# Designing a minibinder against bacterial single-stranded DNA-binding protein

The target is a bacterial single-stranded DNA-binding protein.

Target sequence: MHTSTVKILGAKAVDFKPDDGSGRHYDHVQLFCQIPMDLSQGNSIGNGCETFNWQDSANIKSLRQFKQSDFPIEAQITFDMVTSGKGVKYVVVDVKLPQPSRTT

Starting minibinder: MREFESIEEIIEYAQELIRELEESGKNAEELIRLLRQYIEYLRESEVIAANSEEAQRLRVRIDAEMFDDIIEFYKKLNQ

Predicted starting complex, target first:
């Protein structure tokens, strides 16, 4: 597991069960993030924007406390690498958010 | 694989597929229902603060990938 500071540009809740008899359930938050170059494992890559999945979709509630003008927000994200049939993906296992602005 | 520039383009592509399936006379009721379900998901999903150009591009890319994944999995189930 690896923890890094990123800027969250926005997020989308995914809660979708395709009606195909499979029992599959897409259930997560997609985090749209701007990452610093030092997340590139020692390679210098230009400014990158990446998405990360944060399970489950109920986690969108923790982002509702921020105003739209608060974004991008700096957060500490703990993530792990998972291999898939299409390559390597990063999954978010924890997000530590800053204190929201004053009163909600 | 077609690249989309907006969520609306994904929806339009899915609607075109539905129309083609309906006009074909083939028995495709399950696929049509799945396509309509995904369109509704795209219209109703909760999005927070994704106004930047970069966030919009990421959103479109990810939703197009999810669309393809859903269709590919459906095809495997019905092979």
């Amino acid at each position: 597991m690896h923890t890094s500071t990123v800027k969250i540009l926005g997020a989308k809740a995914v809660d979708f069960k395709p009606d195909d008899g499979s029992g599959r359930h897409y259930d997560h938050v997609q985090l749209f993030c701007q990452i610093p170059m030092d997340l590139s494992q020692g390679n210098s890559i230009g400014n990158g924007c990446e998405t990360f999945n944060w399970q489950d979709s109920a986690n969108i509630k923790s982002l509702r406390q921020f105003k739209q003008s608060d974004f991008p927000i700096e957060a500490q994200i703990t993530f792990d690498m998972v291999t898939s049939g299409k390559g390597v993906k990063y999954v978010v296992v924890d997000v530590k958010l800053p204190q929201p602005s004053r009163t909600t | 694989m077609r690249e989309f520039e907006s969520i609306e383009e994904i929806i339009e592509y899915a609607q075109e597929l539905i129309r083609e399936l309906e006009e074909s006379g083939k028995n495709a009721e399950e696929l049509i229902r799945l396509l309509r379900q995904y369109i509704e998901y795209l219209r109703e999903s909760e999005v927070i603060a994704a106004n930047s150009e970069e966030a919009q591009r990421l959103r479109v890319r990810i939703d197009a990938e999810m669309f393809d994944d859903i269709i590919e999995f459906y095809k495997k189930l019905n092979q």

All structures and binding outcomes here are computational predictions, not measurements, and only experiments could confirm them.

## 1. Binder positions 48 and 77

The candidate combines I to W at position 48 with L to R at position 77, and is disfavored by the calculation. In the binder's loop, W48 keeps the isoleucine's contacts with target I60, L63, R64 and F71 and adds a backbone hydrogen bond to target G10. Neighboring binder residues lose packing, however, perhaps displaced by the large ring. R77 trades packing against target D20 for a hydrogen bond to its backbone. The starting design remains the current lead.

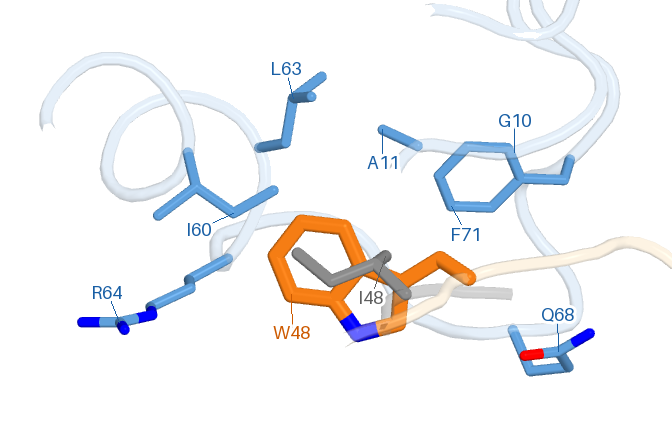
I to W at position 48 near target I60, L63, R64 and F71, with the old side chain gray, the new one orange and target residues blue. Only one of the repeated predictions is pictured each time, with dashes for its possible hydrogen bonds; a bond that most other predictions lack is treated as absent in the text.

## 2. Binder positions 69 and 74

D to W at position 69, with Y to M at position 74, is predicted to impair binding severely. D69, in the third helix, forms a salt bridge with target R24 and a hydrogen bond with target Y26. Neither new residue holds a stable contact. Losing the acidic partner of R24 is a plausible cause, though the substitutions are not separated.

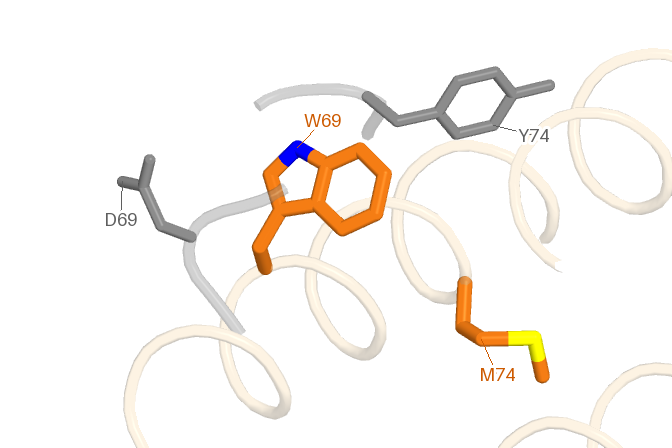
D to W at position 69 and Y to M at position 74, with the old binder overlaid on the new pose and no target residue close enough to draw.

## 3. Binder position 73

F to T at position 73 is predicted to be tolerated. The phenyl ring lies against target S22 and R24, whereas threonine touches only R24 but hydrogen-bonds to it. That polar contact may offset the lost surface. The current lead stays.

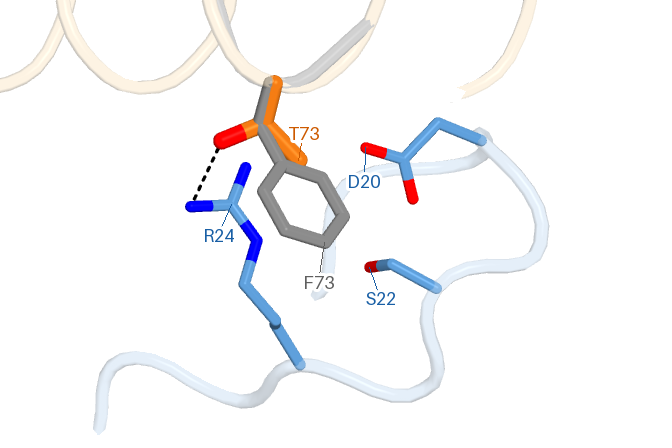
F to T at position 73, beside target D20, S22 and R24.

## 4. Binder position 41

For Y to F at position 41, the predicted effect is neutral. This second-helix residue loses its hydrogen bond to target K12 but still packs against target K12, V14 and F16, suggesting that the hydroxyl is dispensable. The substitution is not carried forward.

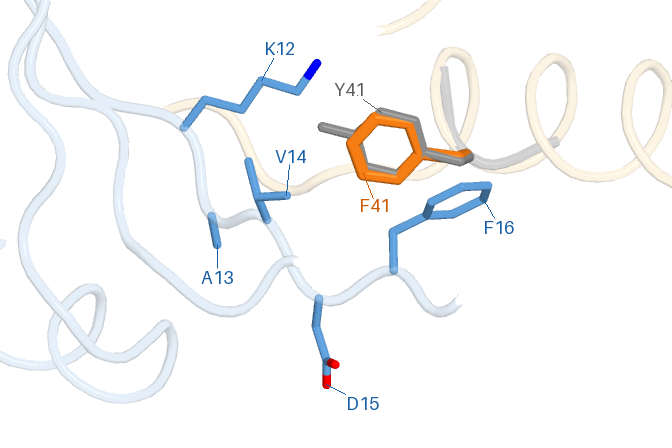
Y to F at position 41, beside target K12, V14 and F16.

## 5. Binder positions 34 and 63

L to F at position 34 and D to S at position 63 are together strongly disfavored by the calculation. In the current lead, L34 rests on target P18 and D63 forms a salt bridge with target K12. Serine cannot supply that charge, but the candidate has no reliable modelled pose, so the cause is uncertain.

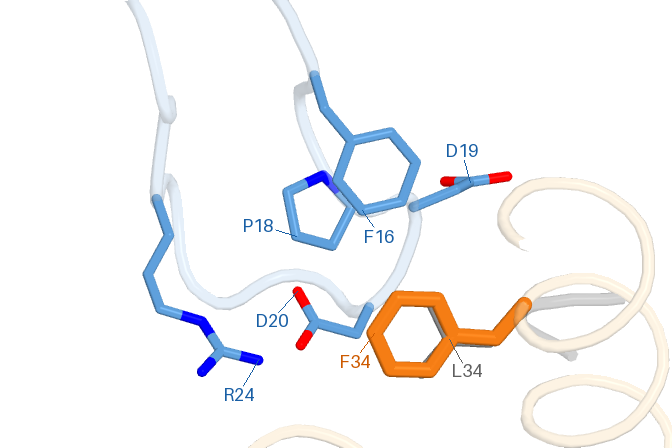
L to F at position 34, near target F16, P18 and D19.

## 6. Binder positions 50 and 58

With A to M at position 50 and L to F at position 58, the predicted effect is negative. M50 extends the alanine's contact with target F32 to target G10 and A11. F58, in the third helix, keeps the leucine's contacts with target F32 and C49 but loses target E50. Two enlarged side chains may crowd the space around F32.

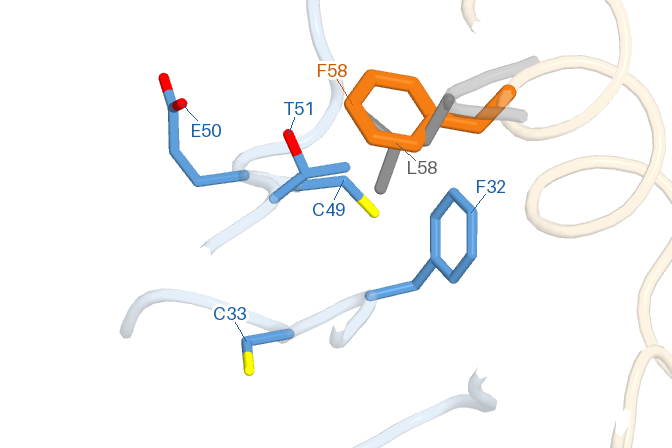
L to F at position 58, beside target F32, C49 and E50.

## 7. Binder positions 47 and 58

V to A at position 47, with L to Y at position 58, is predicted to be highly damaging. A47 still touches target K12, while Y58 exchanges target E50 for T51. Binder I48 also leaves target I60, L63 and R64 for K67 and Q68. This suggests a dislodged hydrophobic anchor, which either substitution could cause.

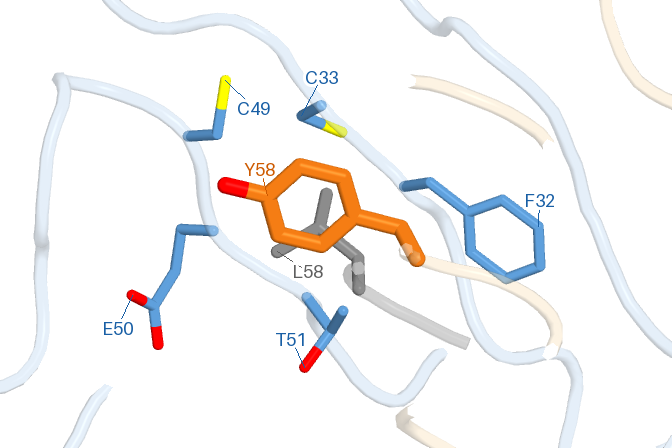
L to Y at position 58, beside target F32, C49 and T51.

## 8. Binder positions 33 and 49

Pairing R to W at position 33 with A to R at position 49 has a strongly negative predicted effect. Originally, R33 forms a salt bridge with target D19 and A49 lies against target F71. Tryptophan removes that charge pairing, but the candidate cannot be placed with confidence, leaving the explanation open.

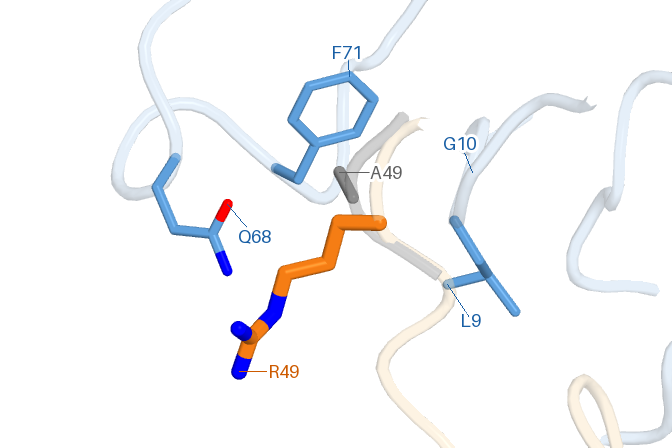
A to R at position 49, near target G10, Q68 and F71.

## 9. Binder position 73

F to Y at position 73 is predicted to leave binding about the same. Both rings pack against target S22 and R24, and the hydroxyl adds no contact. Together with the threonine result, this suggests a permissive position. The current lead keeps F73.

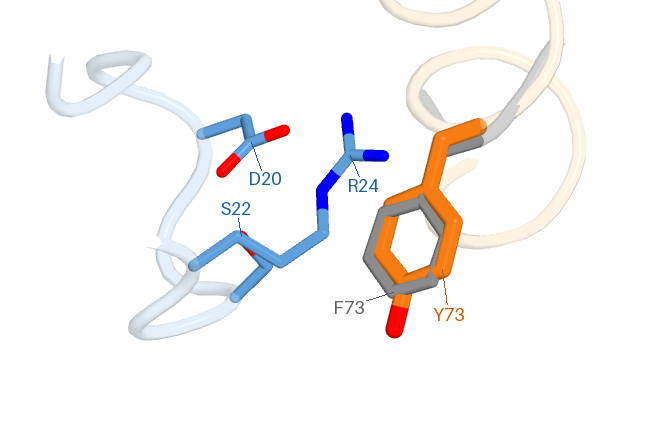
F to Y at position 73, beside target S22 and R24.

## 10. Binder positions 42 and 55

L to R at position 42, with A to L at position 55, is predicted to impair binding greatly. L42 only grazes target K12, and A55 sits at the edge of contact with target L9 and F32. Charge repulsion at the first site or crowding at the second is conceivable, but no dependable pose emerges to distinguish them.

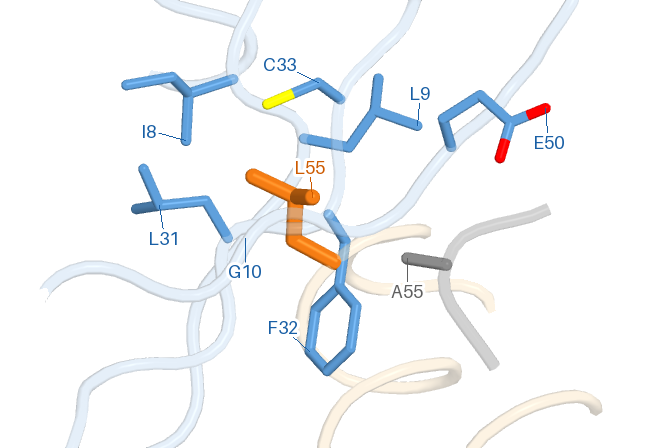
A to L at position 55 near target L9 and F32, with the candidate overlaid on the earlier design's pose.

## 11. Binder position 66

M to F at position 66 is predicted to be tolerated. Methionine in the third helix covers target V14, F16 and Y26, while phenylalanine keeps F16 and Y26 but loses V14. Either hydrophobic side chain appears to suit this aromatic patch, and M66 is retained.

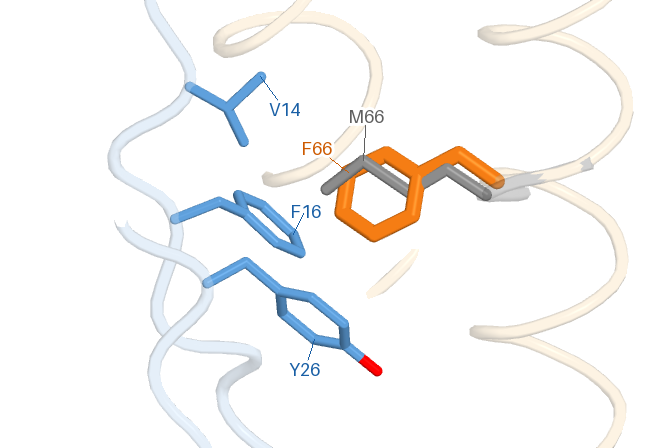
M to F at position 66, beside target V14, F16 and Y26.

## 12. Binder position 45

The calculation is indifferent to S to A at position 45. The loop serine only brushes target K12 and A13, and alanine packs against K12 without evident benefit. The starting design is still the current lead.

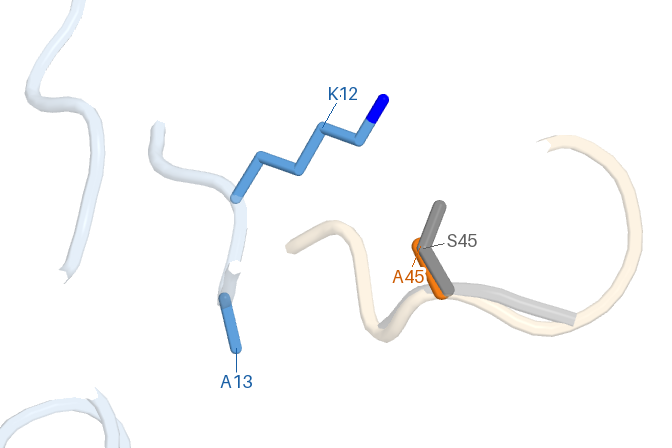
S to A at position 45, beside target K12 and A13.

## 13. Binder position 55

A to D at position 55 is predicted to be very damaging. Aspartate presses against target L9, which alanine scarcely reaches, and binder L58 loses its contact with target E50. A carboxylate beside target L9 and F32 probably gives up water without finding a compensating partner.

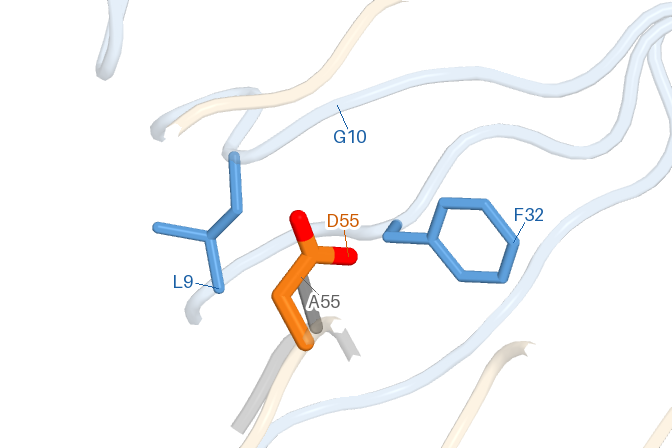
D in place of A at position 55, near target L9, G10 and F32.

## 14. Binder positions 42 and 72

L to R at position 42 and E to D at position 72 are jointly disfavored by the calculation, by a wide margin. E72 has no lasting target contact, and the candidate has no trustworthy pose. R42 is shared with candidate 10, making a positive charge near target K12 suspect, although it is never tested alone.

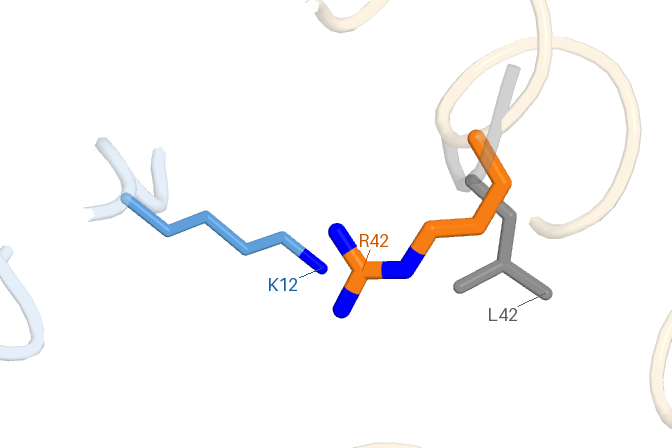
L to R at position 42 near target K12, with the candidate overlaid on the earlier design's pose.

## 15. Binder position 50

A to V at position 50 is predicted to improve binding. Valine keeps the alanine's contact with target F32 and also reaches target G10 and A11, so it probably fills spare room against these strands. Methionine reaches the same residues in candidate 6, where its greater length or the accompanying F58 may outweigh that gain. The V50 candidate becomes the current lead.

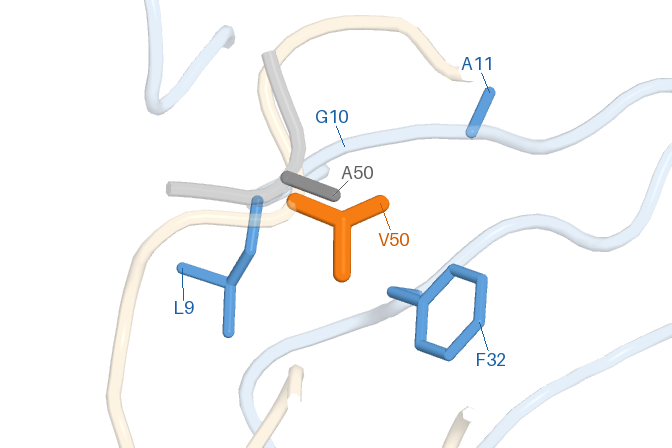
A to V at position 50, beside target G10, A11 and F32.

## 16. Binder positions 49 and 59

Added to the V50 design, A to R at position 49 and R to K at position 59 have a negative predicted effect. R49 keeps target F71, gains a backbone hydrogen bond with target G10 and packs against target Q68, which loses its hydrogen bond to binder N51. K59 still touches target F32 and now packs against target K12. The lost hydrogen bond may contribute, but neither substitution is isolated, and neither is kept.

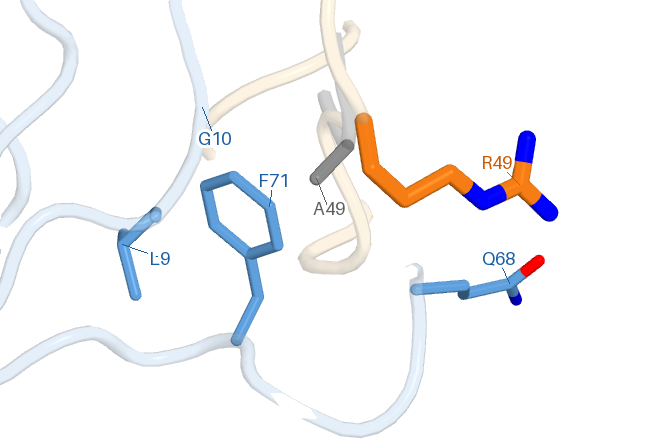
A to R at position 49, beside target G10, Q68 and F71.

## 17. Binder positions 30 and 62

E to G at position 30, with I to L at position 62, is predicted to be advantageous. Position 30 makes no stable target contact before or after, and L62 rests on target T51 as isoleucine does. Elsewhere, binder R59 now packs against target K12 without the close approach of like charges, and binder Y74 meets target D20. These shifts may help, but neither substitution can be credited alone. Both enter the current lead.

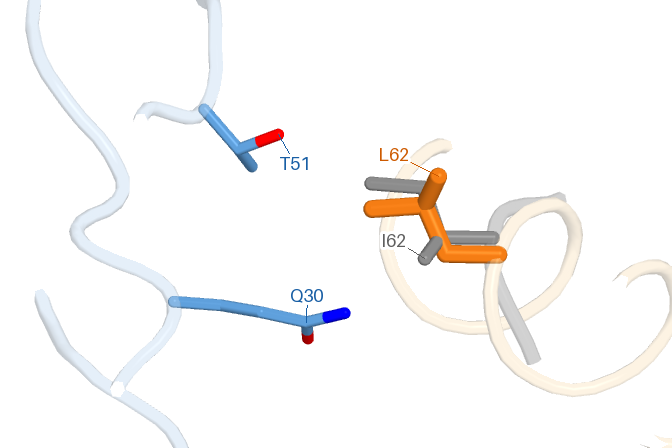
I to L at position 62, near target Q30 and T51.

## What this target wants from a binder

The best design comes from candidate 17 and carries G30, V50 and L62. It is favored over the start by the calculation, and its interface is modelled with confidence.

Final sequence: MREFESIEEIIEYAQELIRELEESGKNAEGLIRLLRQYIEYLRESEVIAVNSEEAQRLRVRLDAEMFDDIIEFYKKLNQ

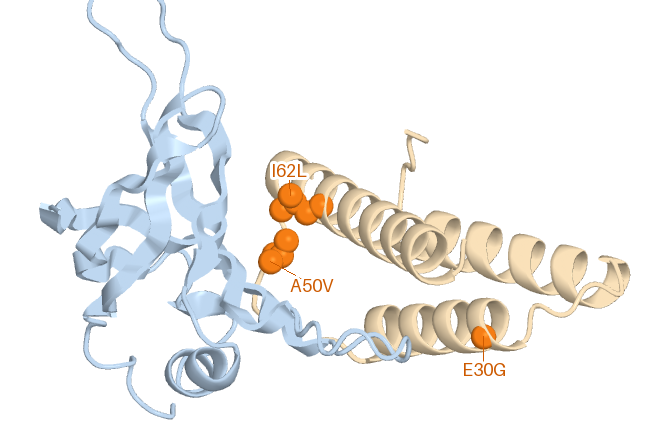
The whole final complex, with the target pale blue, the binder pale orange and side chains that differ from the start as orange spheres.

The predictions favor a binder loop that hydrogen-bonds to the backbone of target A11 and A13, with moderately sized hydrophobic side chains around it. Binder I48 sits against target I60, L63, R64 and F71, while binder V50 and L58 cover target F32. Valine at 50 is the only gain traced to a single substitution. The patch of target V14, F16 and Y26 is covered by binder positions 41 and 66, which accept Y or F and M or F respectively. Binder positions 45 and 73 also allow some variation.

The favored designs keep complementary charges: binder R33 with target D19, E46 with target R64, D63 with target K12, and D69 with target R24. Candidates that remove R33, D63 or D69 fare much worse in the calculation, though each carries another substitution.

Above all, the predictions argue against aspartate at binder position 55. Paired substitutions give less certain warnings against large rings at 48 and 58, leucine at 55, and arginine at 42 and 49.